The target is immunity protein 51 of a polymorphic toxin system from Blastococcus: MPLVSYDVAVWAGPRPADDEAAAEQFELFVEVLDDDEPPAPSSAMVAFLEDLLSVLPALDESEDPRSPWATGPEPGDVSGDFAYLTMTYPGAEAALDTVAAVARRHGLVCFDPQDERLL

The starting binder is a 125-residue nanobody: QVQLVESGGGSVQAGGSLRLSCAASGRTSRIKVMAWFRQAPGKERENVAVIQWEDGSTYYAESVKGRFTISRDNAKNTVYLQMNSLKPEDTAVYYCAADYVPRRKFTSPSKYKYWGQGTQVTVSS

Modelled complex:
Amino acid sequence: MPLVSYDVAVWAGPRPADDEAAAEQFELFVEVLDDDEPPAPSSAMVAFLEDLLSVLPALDESEDPRSPWATGPEPGDVSGDFAYLTMTYPGAEAALDTVAAVARRHGLVCFDPQDERLL
Amino acid sequence: QVQLVESGGGSVQAGGSLRLSCAASGRTSRIKVMAWFRQAPGKERENVAVIQWEDGSTYYAESVKGRFTISRDNAKNTVYLQMNSLKPEDTAVYYCAADYVPRRKFTSPSKYKYWGQGTQVTVSS
Repeated sequence: MPLVSYDVAVWAGPRPADDEAAAEQFELFVEVLDDDEPPAPSSAMVAFLEDLLSVLPALDESEDPRSPWATGPEPGDVSGDFAYLTMTYPGAEAALDTVAAVARRHGLVCFDPQDERLL
Repeated sequence: QVQLVESGGGSVQAGGSLRLSCAASGRTSRIKVMAWFRQAPGKERENVAVIQWEDGSTYYAESVKGRFTISRDNAKNTVYLQMNSLKPEDTAVYYCAADYVPRRKFTSPSKYKYWGQGTQVTVSS
């Protein structure tokens, strides 16, 4: 079954030692998105999102070709120290390395939950 | 939170048909994938069918291909499993599952966060 979207997770904290540790950490973070009262985005995550959107503009009516996003990103895609970002499949082919590079320059962990790999 | 409620289970003779429904409620806007699983007594839970929510793409286990059809409601909150040409080996508890993350290992039960309570399907000879 082909994927219709390609998601990426970004979070603050120590970089996991390997892909297995990262996958375990991801499962804890993704549960936070289900919280009835999710934490406000941290200042680190806000700074990351602002930088990210300056190079990969959010989805809007103009359909900017630089935008890889299937939806948003919106503030609701960030909770505390965790961001969960959704791209189109072609958008991810073009932009996943850029998302990872922006995360890295902010000292953040970037994780691919489809392949369960650190980026 | 997402709540999933199955309905439509029951008893039927071999060769018959049943239609299962799974209604999703709660924070359904993030759901990316929904699936049917089944578990016969003494066996592990196994994938039956999967549907990707946004484009309606489907997958079927080989044992049900051509007999079962997964589909979704136009309102996007309910999935169905149409089960035709039922066999005694289809007897199981059927579970609806959903998740936010479209994973390549989509047939594994461990990749689904939300589950219904299950509905019994019994197919007699």

The site takes in the target's N-terminus and adjoining strand (Met1 to Asp7), a helix and loop (Phe26 to Asp36), and a stretch near the C-terminus (Pro113 to Glu116). Numbering runs sequentially along each chain, without an antibody scheme, and every edit is to the binder. All structures and binding changes here are computed predictions, not experimental observations.

## Variant 1: Phe106 and Lys113

Changing phenylalanine 106 to leucine and lysine 113 to leucine, both in the CDR3 loop, reduces predicted binding. Neither this variant nor the starting design docks convincingly, so contacts cannot explain the result. The start remains the parent, the best design so far.

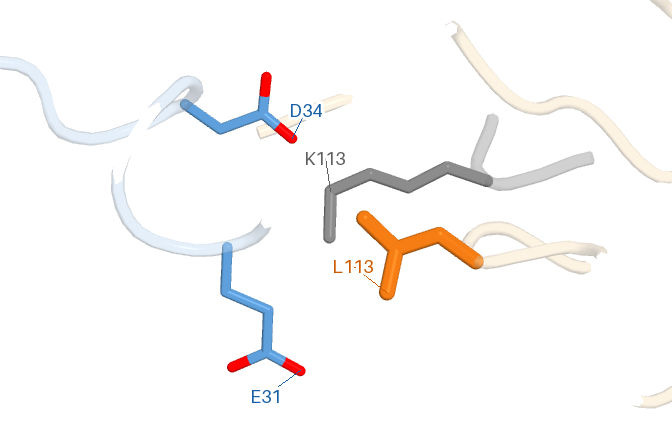
Lysine 113 to leucine, with the old side chain in gray, the new one in orange, and target Glu31 and Asp34 in blue. Only one of the repeated predictions is pictured each time, with dashes for its possible hydrogen bonds; a bond that most other predictions lack is treated as absent in the text.

## Variant 2: Gln52

Glutamine 52 to methionine, in CDR2, leaves predicted binding essentially unchanged. With a hydrophobic side chain replacing the polar amide, the binder's placement is still uncertain, and the edit is not kept.

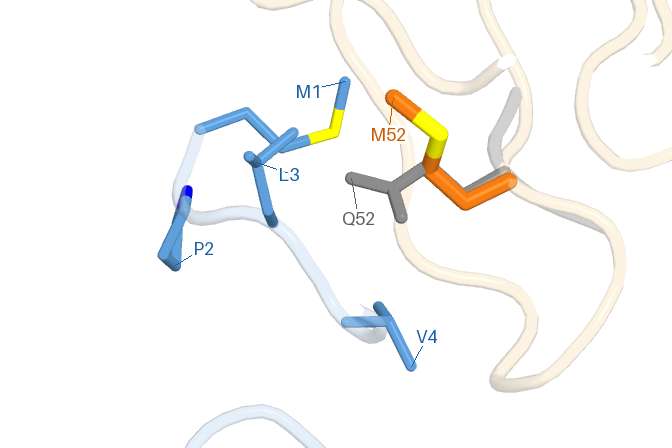
Glutamine 52 to methionine, with target Met1 to Val4.

## Variant 3: Arg103 and Lys113

Arginine 103 to tyrosine and lysine 113 to arginine, both in CDR3, improve predicted binding. A well-defined complex appears, with both new residues meeting target Glu27: Tyr103 through a hydrogen bond and Arg113 through a salt bridge. Tyr103 also rests against target Glu116. A hydroxyl and a positive guanidinium group both suit a carboxylate, though the credit cannot be divided here. Both edits enter the parent.

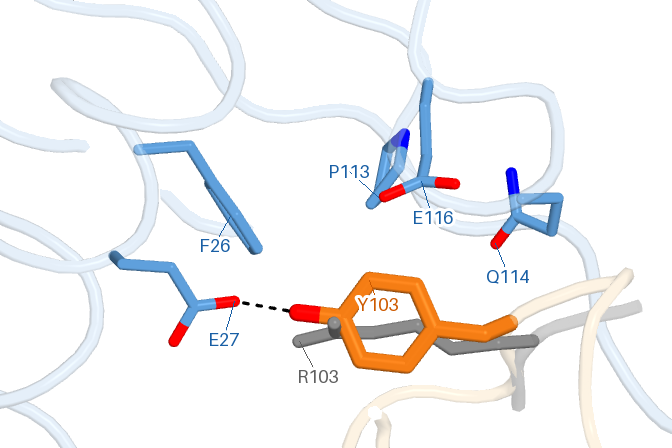
Arginine 103 to tyrosine, with target Phe26, Glu27 and Glu116.

## Variant 4: Gln52

Glutamine 52 to arginine improves predicted binding and is carried forward. The contacts do not explain why. Gln52 lies against target Met1 and Val4 and hydrogen-bonds to the backbone of Pro2 and Val4, whereas Arg52 finds no lasting partner. Binder Val101 also loses touch with target Pro113.

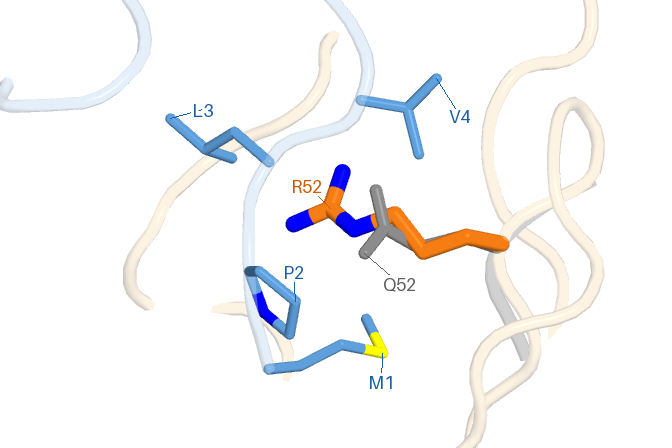
Glutamine 52 to arginine, with target Met1 to Val4.

## Variant 5: Val101 and Arg113

With valine 101 to leucine and arginine 113 to tyrosine, predicted binding is sharply reduced. In the parent, Val101 sits against target Phe26 and Arg113 pairs with target Glu27; the variant has no reliable placement. Tyrosine cannot make that salt bridge and the larger leucine may crowd its neighbors, so either edit could be responsible.

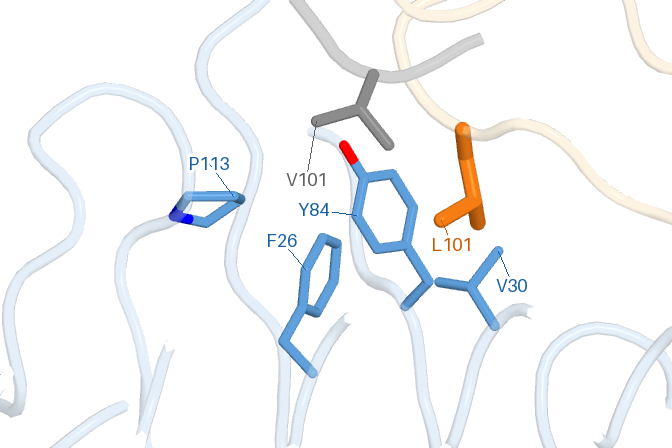
Valine 101 to leucine, with target Phe26, Val30, Tyr84 and Pro113.

## Variant 6: Lys32 and Tyr114

Lysine 32 to valine in CDR1, together with tyrosine 114 to arginine in CDR3, reduces predicted binding. Short, nonpolar valine gives up lysine's hydrogen bond to target Ser5 and salt bridge to Asp7. Arg114 turns a hydrogen bond with target Asp34 into a salt bridge, but among other shifts, binder Arg27 loses its bridge to target Asp36. The gains apparently fail to cover the losses.

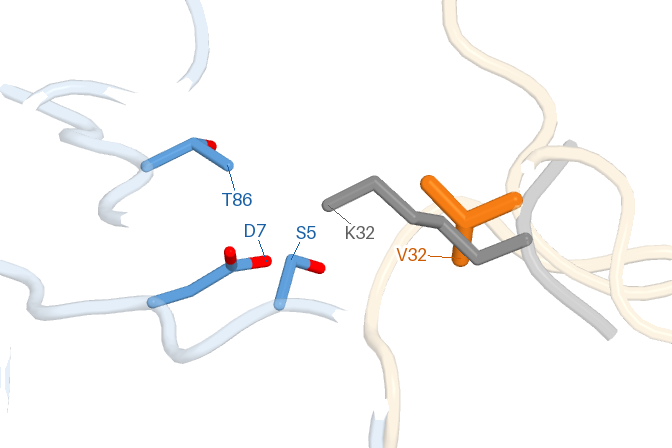
Lysine 32 to valine, with target Ser5, Asp7 and Thr86.

## Variant 7: Lys32

After lysine 32 to arginine, predicted binding is about the same. Arginine keeps the bonds to target Ser5 and Asp7, suggesting that either long, positive side chain serves. A salt bridge also appears between binder Lys105 and target Glu116, but the parent stays as it is.

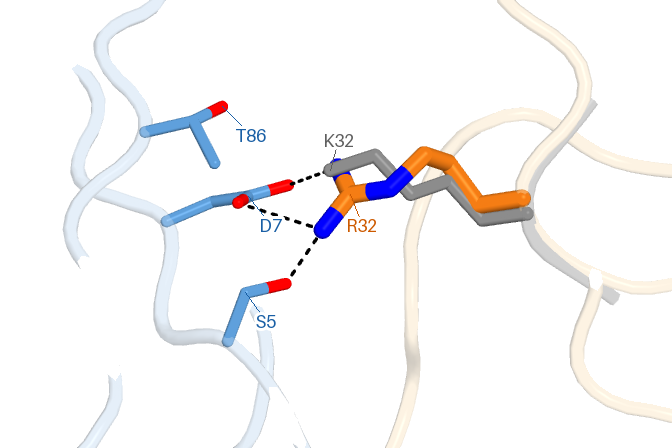
Lysine 32 to arginine, with target Ser5, Asp7 and Thr86.

## Variant 8: Tyr114

Tyrosine 114 to glutamine reduces predicted binding. Tyrosine hydrogen-bonds to target Asp34, which glutamine only grazes, perhaps because it is shorter and more flexible. Binder Tyr100 also loses its hydrogen bond to the backbone of target Val30.

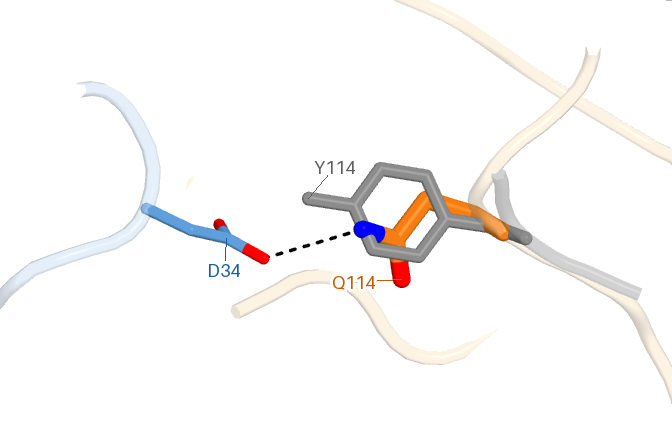
Tyrosine 114 to glutamine, with target Asp34.

## Variant 9: Arg104

Changing arginine 104 to valine, in CDR3, greatly reduces predicted binding. Arg104 makes a salt bridge with target Asp115 and a backbone-to-backbone hydrogen bond with target Gln114, and without it the complex becomes uncertain. Valine removes the charge, and its branched side chain may also disturb the loop's shape.

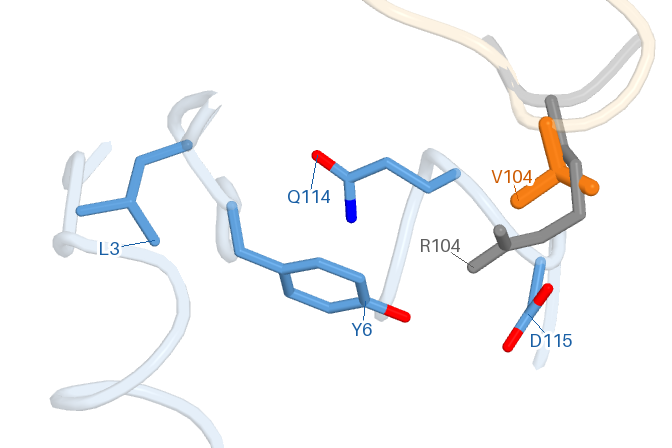
Arginine 104 to valine, with target Leu3, Tyr6, Gln114 and Asp115.

## Variant 10: Arg113

Arginine 113 to glycine brings a large reduction in predicted binding. The salt bridge to target Glu27 goes, along with any convincing docking. As a lone edit, this points to Arg113 as an anchor, although glycine's flexibility may add to the damage.

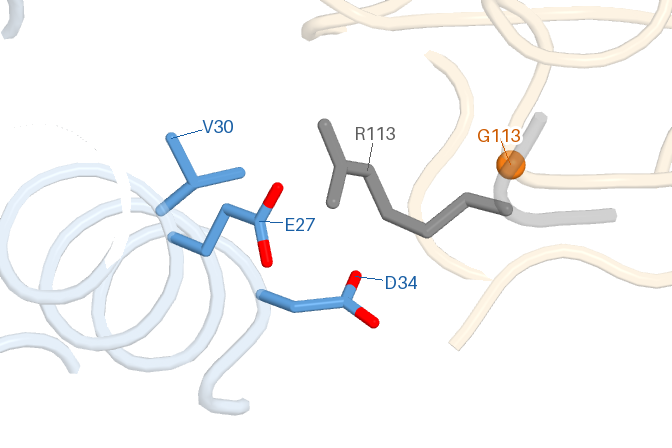
Arginine 113 to glycine, with target Glu27, Val30 and Asp34.

## Variant 11: Lys32 and Ser108

Pairing lysine 32 to arginine with serine 108 to aspartate, in CDR3, improves predicted binding, and both edits are kept. Arg32 retains target Ser5 and Asp7, while position 108 has no stable target contact before or after. Binder Arg52 now hydrogen-bonds to the backbone of target Met1 and Pro2 and leans on Leu3, though binder Tyr100 loses its bond to target Val30.

Since Arg32 alone makes little difference, Asp108 probably matters, by itself or in combination. Its effect appears to be indirect.

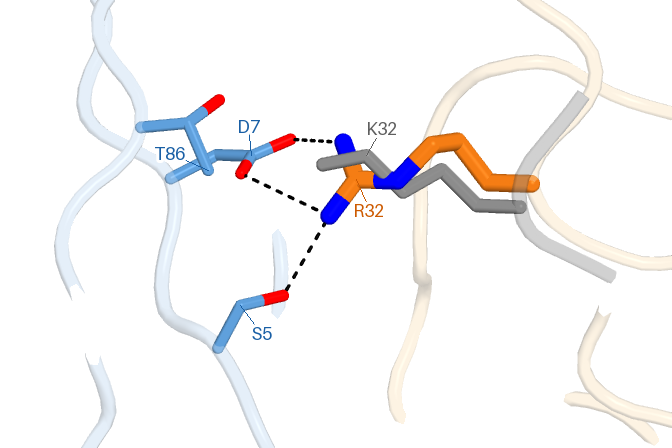
Lysine 32 to arginine, with target Ser5, Asp7 and Thr86.

## Variant 12: Tyr103 and Lys111

With tyrosine 103 to tryptophan and lysine 111 to phenylalanine in CDR3, predicted binding is strongly reduced. The parent's Tyr103 fits against target Phe26 and Glu116 and bonds to Glu27, while its Lys111 forms a salt bridge with Glu116. The variant cannot be placed reliably. The bulkier ring, missing hydroxyl and lost charge are all plausible causes.

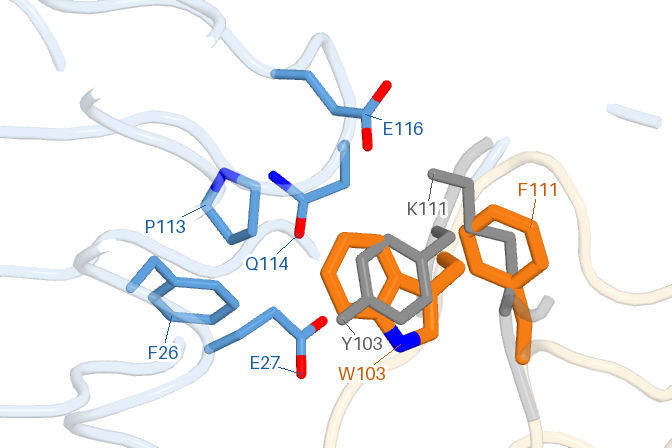
Tyrosine 103 to tryptophan and lysine 111 to phenylalanine, with target Phe26, Glu27 and Glu116.

## Variant 13: Arg27 and Arg30

Two CDR1 edits, arginine 27 to lysine and arginine 30 to proline, reduce predicted binding. Lys27 keeps a hydrogen bond to the backbone of target Leu33 and adds contacts with Asp34 and Asp35, but lacks arginine's salt bridge to Asp36. Pro30 hardly reaches target Leu33, where Arg30 rests. Binder Arg52 also loses its bond to target Met1, and neither edit can be singled out.

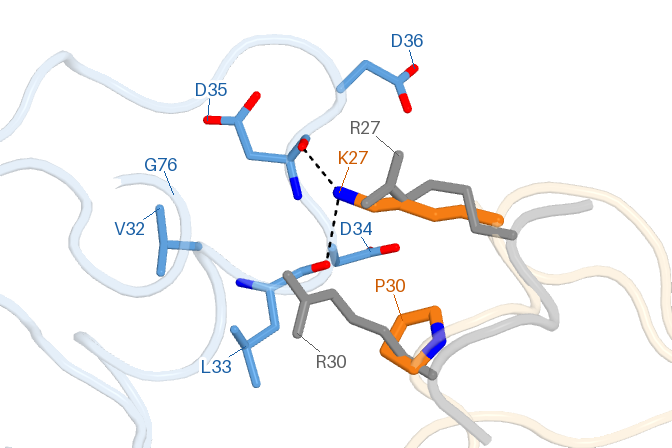
Arginine 27 to lysine and arginine 30 to proline, with target Val32 to Asp36 and Gly76.

## Variant 14: Tyr100

Tyrosine 100 to isoleucine, in CDR3, sharply reduces predicted binding. Tyrosine spans target Val30, Leu33 and Asp34, while isoleucine reaches only Val30. Binder Arg52 also loses its backbone bonds and its contact with target Leu3. Being hydrophobic is apparently not enough here, and the broad ring seems to cover the helix better.

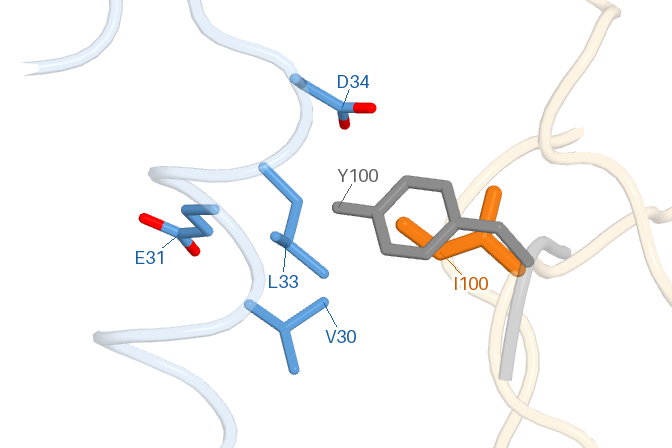
Tyrosine 100 to isoleucine, with target Val30, Glu31, Leu33 and Asp34.

## Variant 15: Arg104 and Arg113

Arginine 104 to asparagine and arginine 113 to lysine leave predicted binding greatly reduced. The parent's salt bridges to target Asp115 and Glu27 give way to an ill-defined complex. Asparagine is uncharged, like the earlier valine, which may be explanation enough. Lysine keeps the charge at 113, but this pair cannot show whether it could stand in for arginine.

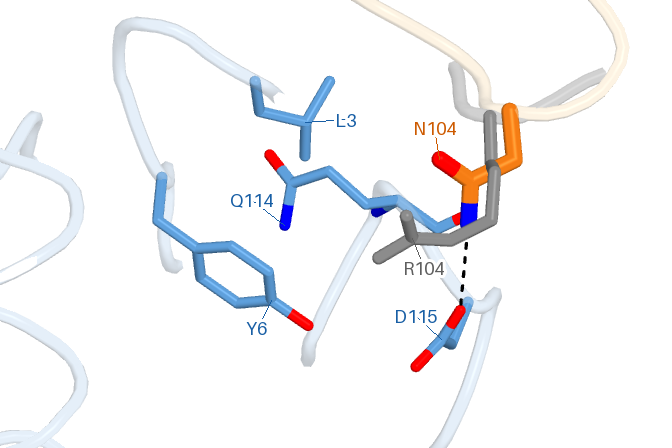
Arginine 104 to asparagine, with target Leu3, Tyr6, Gln114 and Asp115.

## Variant 16: Arg52

With arginine 52 to asparagine, predicted binding is reduced. Arg52 bonds to the backbone of target Met1 and Pro2 and lies along Met1 and Leu3. Asparagine holds none of these, perhaps for lack of reach, and binder Val50 and Tyr59 also let go of Met1.

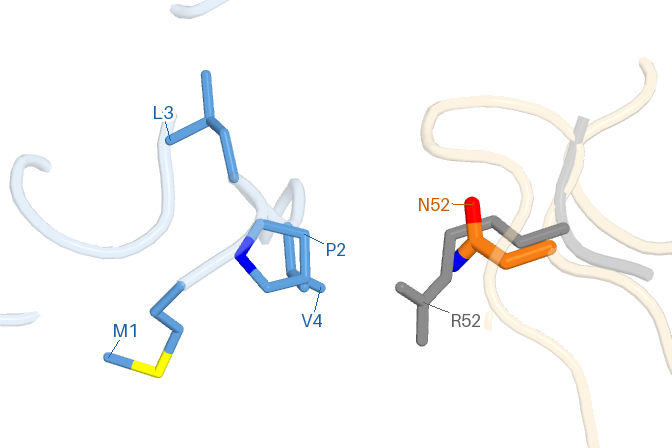
Arginine 52 to asparagine, with target Met1 to Val4.

## Variant 17: Tyr100 and Tyr103

Tyrosine 100 to lysine and tyrosine 103 to leucine together reduce predicted binding by a wide margin. Lys100 trades broad contact with the target helix for a salt bridge to Asp34. Leu103 loses target Phe26, Glu27 and Glu116 and merely brushes Leu3, while binder Arg104 loses its backbone bond to target Gln114. The new charge pair and gains at binder Arg27 and Val101 seem a poor exchange for the two rings.

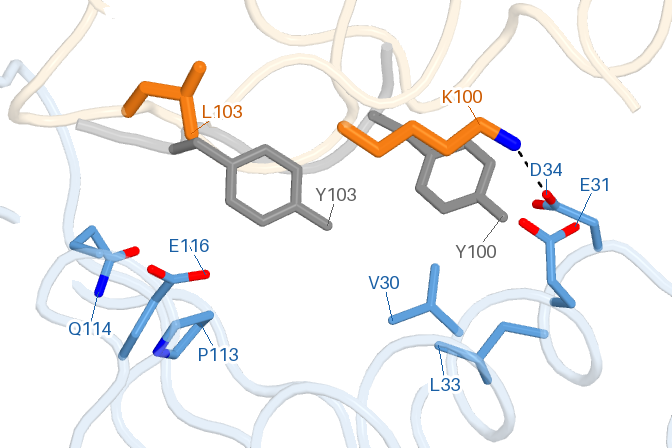
Tyrosine 100 to lysine and tyrosine 103 to leucine, with target Val30, Leu33, Asp34, Gln114 and Glu116.

## What this target wants

The best design is variant 11: QVQLVESGGGSVQAGGSLRLSCAASGRTSRIRVMAWFRQAPGKERENVAVIRWEDGSTYYAESVKGRFTISRDNAKNTVYLQMNSLKPEDTAVYYCAADYVPYRKFTDPSKYRYWGQGTQVTVSS

It carries lysine 32 to arginine, glutamine 52 to arginine, arginine 103 to tyrosine, serine 108 to aspartate and lysine 113 to arginine. Predicted binding is greatly improved over the start, and the interface is modelled with confidence.

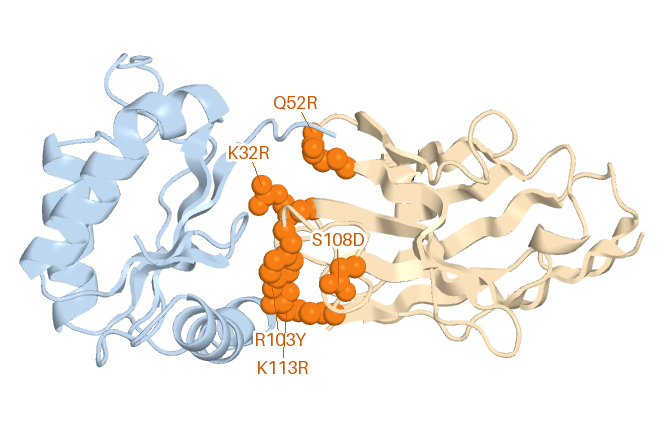
The final complex, with the target in pale blue, the binder in pale orange and side chains that differ from the start as orange spheres.

The predictions favor long, positive side chains facing this target's acids. The clearest cases are binder Arg104 at target Asp115 and binder Arg113 at target Glu27. Lysine or arginine suits binder position 32, facing target Ser5 and Asp7. Binder Arg27 and Lys111 pair with target Asp36 and Glu116, though their value is inferred only from paired edits.

Along the target helix, they favor binder tyrosines: Tyr100 across Val30, Leu33 and Asp34, Tyr103 at Phe26 and Glu27, and Tyr114 reaching Asp34. Arginine does best of the residues tried at binder position 52, by the target's N-terminus, and Asp108 is favored alongside Arg32 despite having no steady contact.

The edits to avoid, by these predictions, are those that neutralize the salt-bridging residues or shrink the tyrosines. Trading a ring for a new charge pair also looks unpromising, since both variants that gain a salt bridge to target Asp34 that way, each with a second edit, have reduced predicted binding.